User: The target is a putative monooxygenase from Paracoccaceae.

Target sequence: MALTILAQVRAVSGTEDQTRAEMTKLLAPTRAEAGCLFYDFYADNNDPCLFLFFEEWESRAHLEAHLQSPHLQACRAATADLGLTWVVNELSKVE

Starting antibody Fv, with each chain numbered sequentially: VH: QVQLVQSGAEVKKPGSSVKVSCKASGYTFTDNSINWVRQAPGQGLEWMGWIDPETGIIYYNPKFKGRVTITADKSTSTAYMELSSLRSEDTAVYYCARYEWGVGMDYWGQGTTVTVSS VL: DIVMTQSPDSLAVSLGERATINCRSSQSLPYMFGGYFLEWYQQKPGQPPKLLIYKASTRASGVPDRFSGSGSGTDFTLTISSLQAEDVAVYYCFHSQSGSLTFGGGTKVEIK

The predicted pose of the binder on its target:
Amino acid sequence: MALTILAQVRAVSGTEDQTRAEMTKLLAPTRAEAGCLFYDFYADNNDPCLFLFFEEWESRAHLEAHLQSPHLQACRAATADLGLTWVVNELSKVE
Amino acid sequence: QVQLVQSGAEVKKPGSSVKVSCKASGYTFTDNSINWVRQAPGQGLEWMGWIDPETGIIYYNPKFKGRVTITADKSTSTAYMELSSLRSEDTAVYYCARYEWGVGMDYWGQGTTVTVSS
Amino acid sequence: DIVMTQSPDSLAVSLGERATINCRSSQSLPYMFGGYFLEWYQQKPGQPPKLLIYKASTRASGVPDRFSGSGSGTDFTLTISSLQAEDVAVYYCFHSQSGSLTFGGGTKVEIK
């Protein structure tokens, strides 16, 4: 069954624009990956440091391949000094 | 009751290839990825790659630069690792391990000793 | 790539005393799916590795209570609260997600 993922990225104050720019670079290559059903990026309307990805993957192996992808590694390298924190949840639809 | 049973020890010459098998039993083979890990004498553990038998998705450690090929045969519940262009530094014990998502490599094969010598 | 650095390389501890092993990642590990994907493995001579701890702090099935894991972000610790003779082994940390599936260099634990 498909996997539903919600990823939260919290930027340190003053790094919001750089964080947004680097996260936006993930969109096109991630959407092109095998098994990516959707991959959508959001900024919180009230907290400028909070960003979210809402994702769906065809299988766990496809998600694992994404987590090891060159574009995600490049993003991690580009943001390594920004102090980002990530919280990632796998979700089940309740209703 | 989960078991991973590997093929026997091999002695190989430099430049040749070795193919190690890993037969799984006691669980549904397609439910978990199989990882390959090696250990040179007196050295630490080195991750080589994994395969998801359900989808056929494979990931390799780039350090092997295309020398490793990992496959799985669903009909026999067997994973394979082939290492080509062998060098003396490829002398190691090669392990297969089942990976359980969110847990880790919870079951390991007994290891296969590969000796590369001229 | 994320590099896992263990310290110390070797450690001698008296029977019944505490052993502490550290593992540091080169980048902060994400908090994923209820934990950090950081595992500890024990390897006795001539045997395959055995999973001890997963998600940084959860003991695997059958692992004695004297083994505990802790840590977050970049800094993780395996503690053996009261070393037993059967705990003589090499211990490895492993990051099982995020680009580079890598082991730490290992920590050999011996009885002093």
């Amino acid at each position: 069954m498909a996997l539903t993922i919600l990823a939260q990225v919290r930027a340190v104050s003053g790094t919001e624009d750089q964080t947004r720019a680097e996260m936006t670079k993930l969109l096109a290559p991630t959407r092109a990956e095998a098994g990516c059903l959707f991959y959508d990026f959001y900024a919180d309307n009230n907290d400028p440091c909070l960003f979210l990805f809402f994702e769906e993957w065809e299988s766990r192996a496809h998600l694992e391949a994404h987590l090891q992808s060159p574009h995600l590694q490049a993003c991690r390298a580009a943001t390594a000094d920004l102090g980002l924190t990530w919280v990632v949840n796998e979700l089940s639809k309740v209703e | 009751q989960v078991q991973l049973v590997q093929s026997g020890a091999e002695v190989k010459k430099p430049g040749s290839s070795v193919k190690v098998s890993c037969k799984a039993s006691g669980y549904t083979f397609t439910d978990n990825s199989i990882n390959w890990v090696r250990q040179a004498p007196g050295q630490g553990l080195e991750w080589m790659g994994w395969i998801d038998p359900e989808t056929g998705i494979i990931y390799y450690n780039p350090k092997f630069k295309g020398r490793v090929t990992i496959t799985a045969d669903k009909s026999t519940s067997t994973a394979y690792m082939e290492l080509s262009s062998l060098r003396s530094e490829d002398t190691a014990v090669y392990y297969c391990a089942r990976y359980e998502w969110g847990v880790g490599m919870d079951y390991w094969g007994q290891g296969t000793t590969v000796t590369v010598s001229s | 790539d994320i590099v896992m650095t263990q310290s110390p390389d070797s450690l001698a501890v008296s029977l019944g005393e505490r052993a502490t092993i550290n593992c540091r990642s080169s980048q902060s590990l994400p908090y994923m799916f209820g934990g950090y994907f950081l595992e500890w493995y024990q390897q006795k001579p001539g045997q395959p590795p055995k999973l001890l701890i997963y998600k940084a702090s959860t003991r695997a099935s059958g692992v004695p209570d004297r083994f505990s894991g802790s840590g977050s972000g970049t800094d993780f610790t395996l503690t053996i609260s009261s070393l037993q003779a059967e705990d003589v082994a090499v211990y490895y940390c492993f990051h099982s997600q995020s680009g580079s599936l890598t082991f730490g260099g290992g920590t050999k634990v011996e009885i002093k």

All structures and binding outcomes here are predictions from computer models, not measurements.

Is predicted binding stronger or weaker for a variant with heavy tryptophan 101 to leucine and light glycine 99 to alanine?

Reply: Weaker. In the starting design, heavy Trp101 in CDR-H3 lies against the target's helical Arg60 and Glu64, and light Gly99 in CDR-L3 forms a backbone hydrogen bond with target Leu67. The variant has no reliable modelled pose. Losing the broad ring or crowding the glycine site could each be responsible.

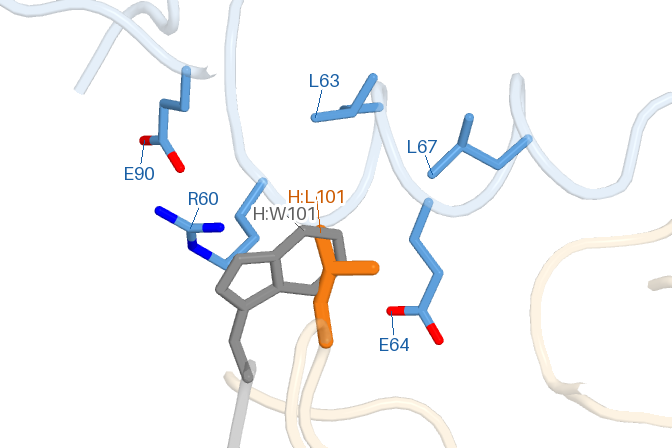
Heavy tryptophan 101 to leucine near target Arg60 and Glu64, with the old side chain gray, the new one orange and target residues blue. In every panel, a dashed line is a polar contact in that particular model; the description keeps to bonds found in a majority of the models.

User: Summarise the predicted binding consequence of light methionine 32 to lysine.

Reply: Greatly reduced binding. Light Met32 in CDR-L1 rests on the target's Leu67 and Val88, and with lysine the model cannot place the antibody with confidence. Lysine is similarly long and flexible, but its charged tip probably suits this hydrophobic patch poorly.

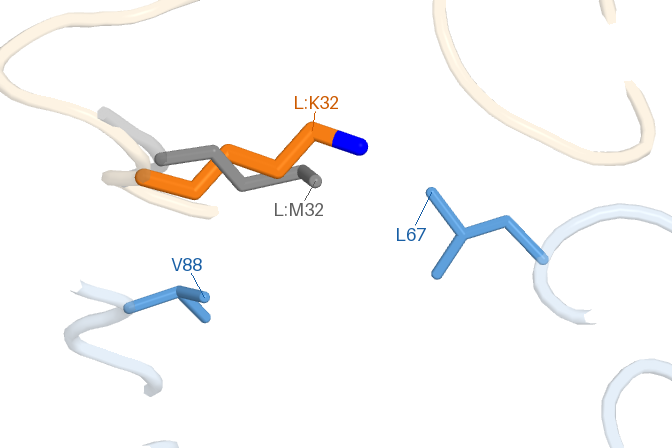
Light methionine 32 to lysine, with target Leu67 and Val88.

User: Up, down or flat: where does predicted binding go with heavy tryptophan 50 to tyrosine and heavy tryptophan 101 to threonine?

Reply: Sharply down. Both tryptophans, in CDR-H2 and CDR-H3, press against target Glu64, and Trp101 also covers Arg60. No dependable pose emerges with the replacements. Smaller side chains plausibly leave this helix poorly covered, though the blame cannot be divided between them.

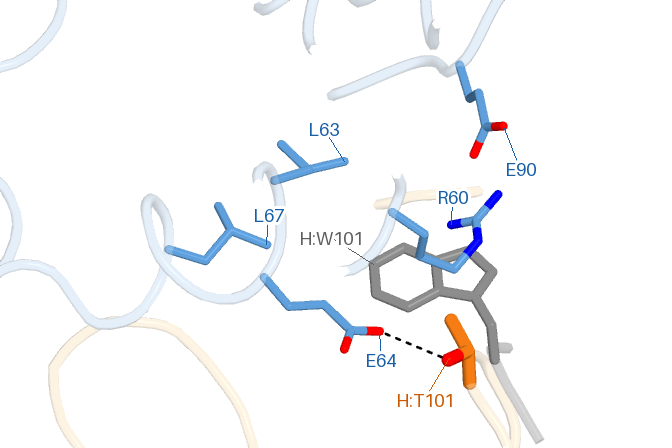
Heavy tryptophan 101 to threonine, with target Arg60, Leu63 and Glu64.

User: Would light tyrosine 31 to alanine with light serine 98 to methionine make a stronger or weaker candidate?

Reply: Weaker, the prediction suggests. The backbone of light Tyr31 hydrogen-bonds to Trp86 and Val88 on a target strand, whereas Ala31 only grazes Trp86 and Val87. Light Met32 also loses target Leu67. Met98, like the serine, hardly reaches target Leu67 and Arg76. Alanine can make the same backbone bonds, so their loss suggests a shifted loop, which either mutation might cause.

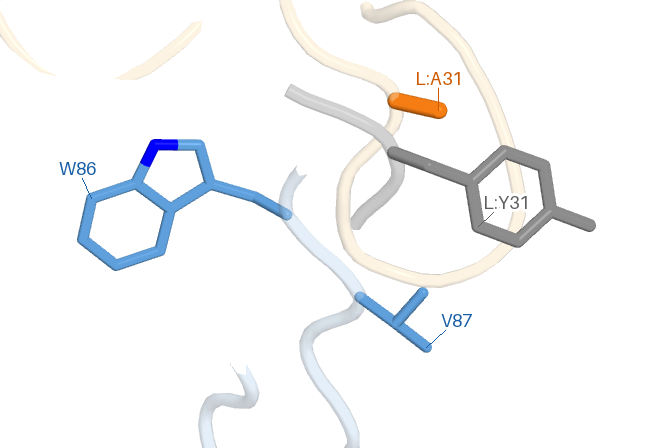
Light tyrosine 31 to alanine, with target Trp86 and Val87.

User: Do heavy aspartate 52 to alanine and light proline 30 to histidine together favour or disfavour binding?

Reply: They are predicted to disfavour it. Heavy Asp52 sits against target Ala61, while light Pro30 just brushes target Trp86. The variant's pose is too uncertain to read contacts from. Proline restricts the backbone and aspartate often stabilises turns, so either loop may lose its shape.

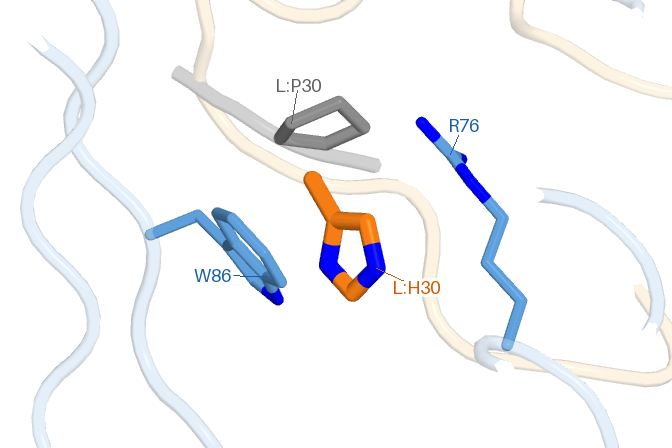
Light proline 30 to histidine, with target Arg76 and Trp86.

User: If we swap in light serine 98 to threonine, does the antibody hold the target any differently?

Reply: Yes, it is predicted to hold on better, and this variant becomes the baseline. Light Ser98 only skims target Leu67 and Arg76, but threonine settles against Arg76. It keeps the hydroxyl and adds a methyl group, which probably supplies surface for the arginine's long side chain to lean on.

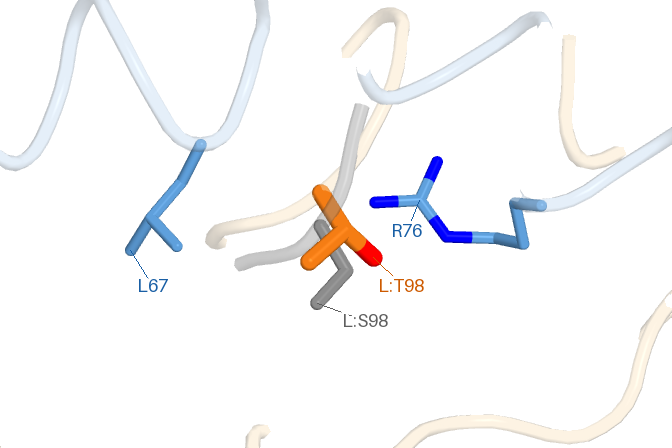
Light serine 98 to threonine, with target Leu67 and Arg76.

User: Is predicted binding stronger or weaker with heavy isoleucine 57 to proline and light phenylalanine 33 to glycine?

Reply: Much weaker. Light Phe33 spreads over the target's strand residues Ile5, Val88, Asn89 and Glu90, with a backbone hydrogen bond to Val88. Glycine keeps only a faint touch on Val88. Heavy Ile57 covers target Ala61 and His62, where proline makes no lasting contact. Heavy Ile58 newly meets target Glu64, but that apparently cannot offset losses on both chains.

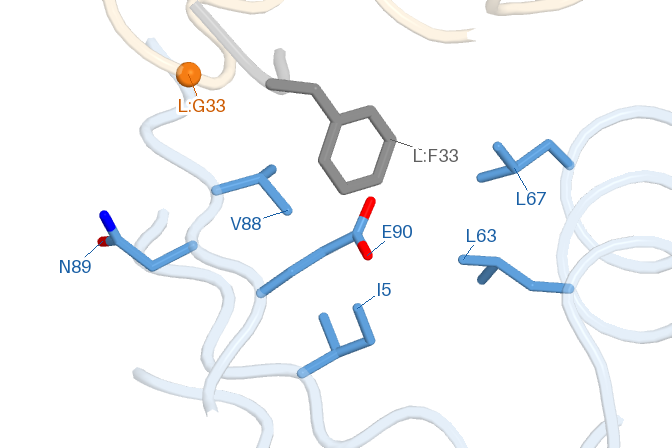
Light phenylalanine 33 to glycine, with target Ile5, Val88, Asn89 and Glu90.

User: What is the expected effect on binding of light phenylalanine 33 to isoleucine with light threonine 98 to isoleucine?

Reply: Reduced binding is expected. Light Ile33 keeps the backbone bond to target Val88 and the contact with Glu90, but no longer nestles against Ile5, Val88 or Asn89. Light Ile98 still meets target Arg76 and adds a hydrogen bond through its backbone, while the backbones of light Gly99 and Ser100 gain bonds to target Gln68, and Gly99 to Gln73. The lost aromatic coverage may outweigh these gains, although neither mutation is tested alone.

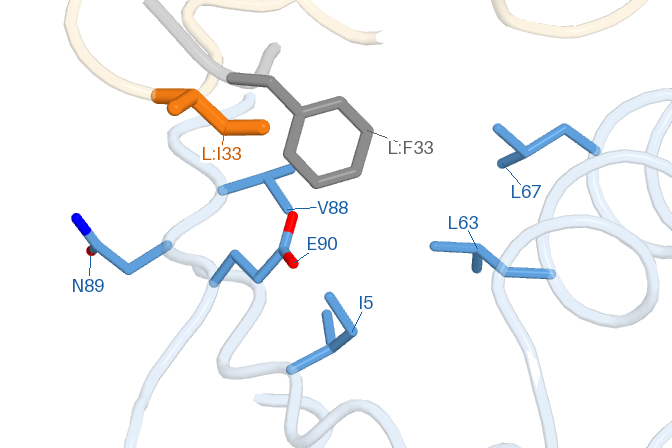
Light phenylalanine 33 to isoleucine, with target Ile5, Val88, Asn89 and Glu90.

User: Up, down or flat for light glycine 99 to histidine?

Reply: Down, as modelled. In this baseline, light Gly99 lies lightly along target Leu67, Gln68, Gln73 and Arg76. Histidine makes fuller contact with Gln68, Gln73 and Arg76, so the contacts do not explain the decline. Perhaps the loop needs glycine's backbone freedom or its close approach to the helix.

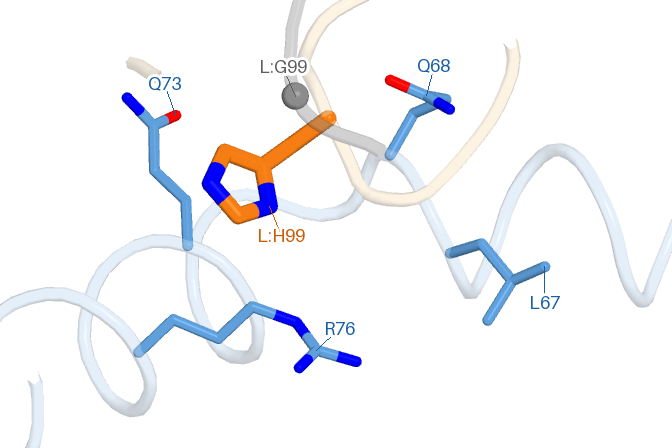
Light glycine 99 to histidine, with target Leu67, Gln68, Gln73 and Arg76.

User: Would light methionine 32 to aspartate with light threonine 98 to aspartate give a stronger or weaker candidate?

Reply: Weaker, going by the prediction, even though both aspartates form salt bridges with target Arg76. Light Asp32 stays against target Val88 but gives up methionine's contact with Leu67, and Asp98 trades threonine's packing for charge pairing. Light Phe33 exchanges target Asn89 for Leu63, and the light Gly99 backbone bonds to Gln68. Stripping water from neighbouring carboxylates may cost more than the bridges return, consistent with lysine's poor showing at position 32.

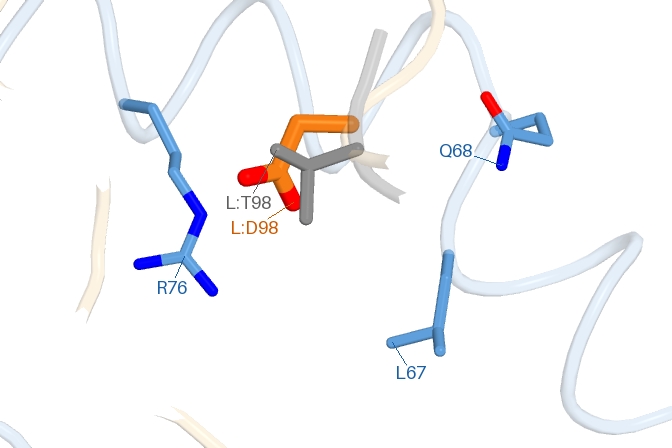
Light threonine 98 to aspartate, with target Leu67, Gln68 and Arg76.

User: Does heavy serine 33 to lysine with light glutamine 97 to leucine favour or disfavour binding?

Reply: The pair is predicted to favour it and joins Thr98 in the baseline. Heavy Ser33 in CDR-H1 has no stable target contact, whereas lysine reaches along Glu64 and forms a salt bridge with it. Light Gln97 lies against that same glutamate, but Leu97 meets target Leu67 and bonds to Gln68 through its backbone. Light Phe33 also gains target Leu63 and Leu67. Complementary charge and a fuller hydrophobic cluster may both contribute.

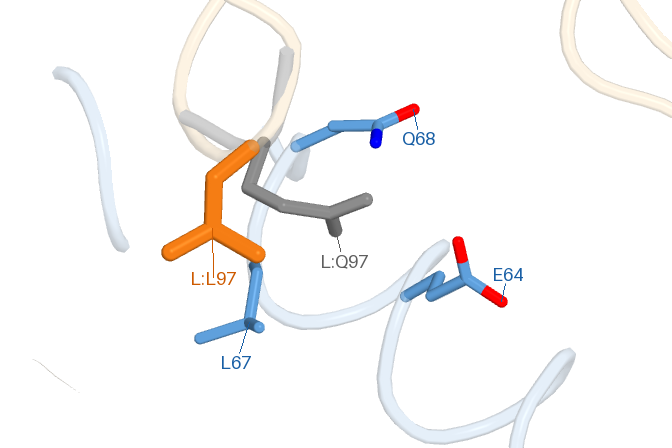
Light glutamine 97 to leucine, with target Glu64, Leu67 and Gln68.

User: With light phenylalanine 33 to tyrosine and light glycine 99 to alanine, does the hold on the target change?

Reply: Yes, the predicted hold loosens, so the baseline stays. Light Tyr33 retains target Ile5, Leu63, Leu67 and Val88, but loses Glu90 and the backbone bond to Val88. Light Ala99 rests against target Gln73, which glycine only brushes. The light Ser28 backbone gains a bond to target Arg76, and light Met32 meets Trp86. The added hydroxyl may displace the ring, but Ala99 is also suspect, since histidine there is unfavourable by itself.

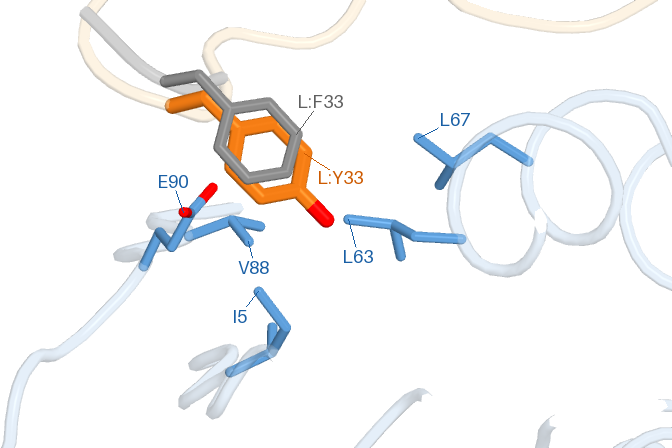
Light phenylalanine 33 to tyrosine, with target Ile5, Leu63, Leu67, Val88 and Glu90.

User: Stronger or weaker predicted binding for heavy tryptophan 101 to phenylalanine?

Reply: Weaker. Both rings lie against target Arg60 and Glu64, so the contact partners alone give no explanation. Tryptophan's larger, more polarisable ring probably covers these long side chains better. That fits the earlier leucine and threonine variants, and here the position is changed on its own.

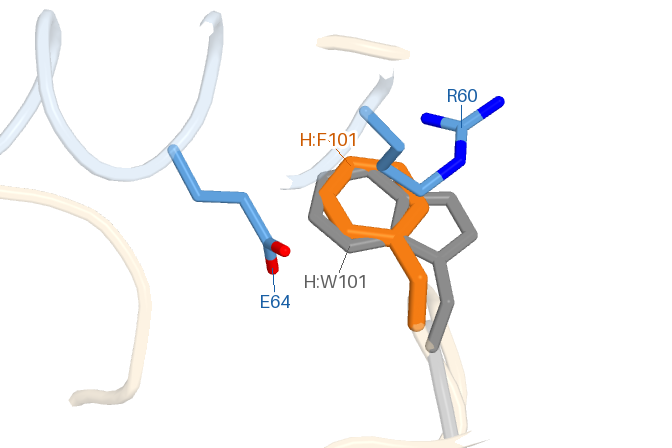
Heavy tryptophan 101 to phenylalanine, with target Arg60 and Glu64.

User: Summarise what heavy tyrosine 99 to valine with light tyrosine 31 to lysine is predicted to do to binding.

Reply: Enhanced binding is predicted, and both mutations enter the baseline. Heavy Tyr99 in CDR-H3 only grazes target Glu64, and valine has no persistent contact. Light position 31 by now merely skims target Trp86, as either tyrosine or lysine. Elsewhere, heavy Tyr59 gains target Ala65, light Pro30 gains Arg76, and the backbone bond to Gln68 passes from light Leu97 to Gly99. The mutated residues' own contacts do not explain the gain, which may come from the loops reseating.

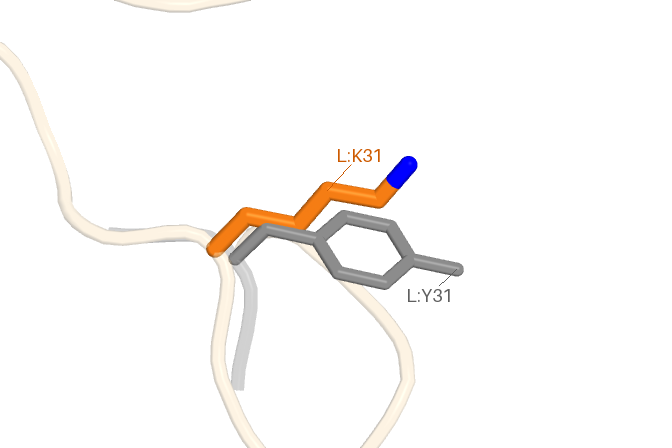
Light tyrosine 31 to lysine, with no target residue near enough to be drawn.

User: Does predicted binding go up, down or stay flat with light threonine 98 to leucine and light serine 100 to threonine?

Reply: Up, and both are kept. Light Thr98 has only glancing contacts in this baseline, whereas leucine fits against target Leu67 and Arg76. Light Ser100 brushes target Gln68, and threonine has no consistent contact. Light Gln27 gains a hydrogen bond to Arg76 as Pro30 leaves it, and light Gly99 regains its backbone bond with Leu67. Leucine's branched hydrophobic tip is a plausible cause, though Thr100 could help shape the loop.

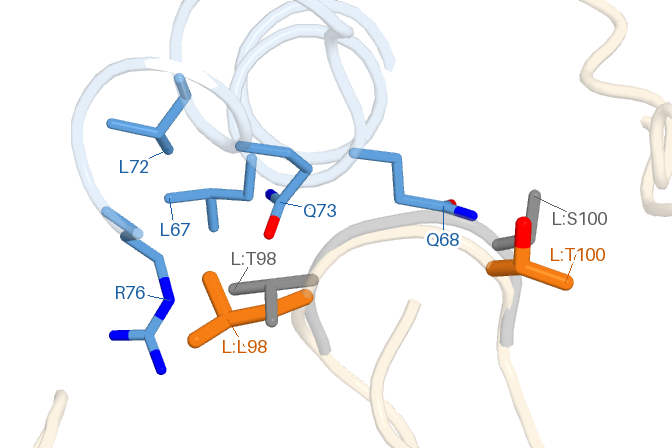
Light threonine 98 to leucine and serine 100 to threonine, with target Leu67, Gln68 and Arg76.

User: Which design is best overall?

Reply: That last variant, which has a confidently modelled interface and is predicted to bind far better than the start. It carries heavy Lys33 and Val99, and light Lys31, Leu97, Leu98 and Thr100.

Its sequence: VH: QVQLVQSGAEVKKPGSSVKVSCKASGYTFTDNKINWVRQAPGQGLEWMGWIDPETGIIYYNPKFKGRVTITADKSTSTAYMELSSLRSEDTAVYYCARVEWGVGMDYWGQGTTVTVSS VL: DIVMTQSPDSLAVSLGERATINCRSSQSLPKMFGGYFLEWYQQKPGQPPKLLIYKASTRASGVPDRFSGSGSGTDFTLTISSLQAEDVAVYYCFHSLLGTLTFGGGTKVEIK

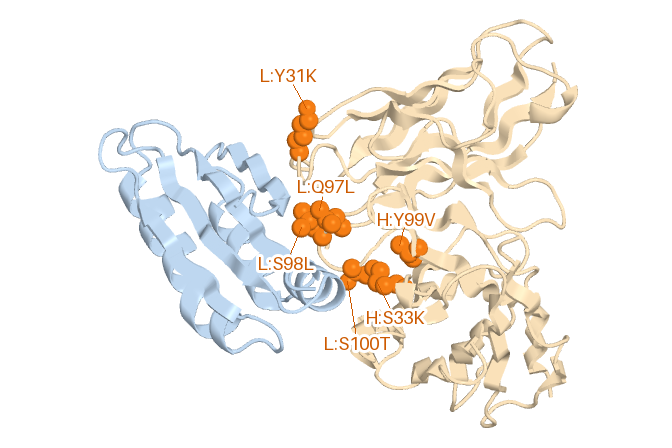
The whole final complex, with the target pale blue, the antibody pale orange and side chains that differ from the start as orange spheres.

User: What does this target want from a binder?

Reply: The predictions favour hydrophobic coverage of the patch where the target's helical Leu63 and Leu67 meet its strand residues Ile5 and Val88. Light Phe33 is central, supplying a ring and a backbone bond to Val88, flanked by Met32 and leucines at 97 and 98. Light Gly99 lets the backbone bond to target Leu67 and Gln68. Target Arg76 is served by light Leu98 and by hydrogen bonds from light Gln27 and the Ser28 backbone.

On the heavy chain, they favour tryptophan at 101 over target Arg60 and Glu64, and a positive charge at 33 paired with Glu64. Heavy Trp50, Asp52, Ile57 and Tyr59 cover the helix from Ala61 to Gln68, though none is changed alone.

The clearest things to avoid are lysine at light 32, histidine at light 99 and a smaller ring at heavy 101. Paired mutations also caution against replacing light Phe33, putting even alanine at light 99, or crowding acids around target Arg76. In these models, extra hydrogen bonds and salt bridges do not rescue variants that give up hydrophobic packing.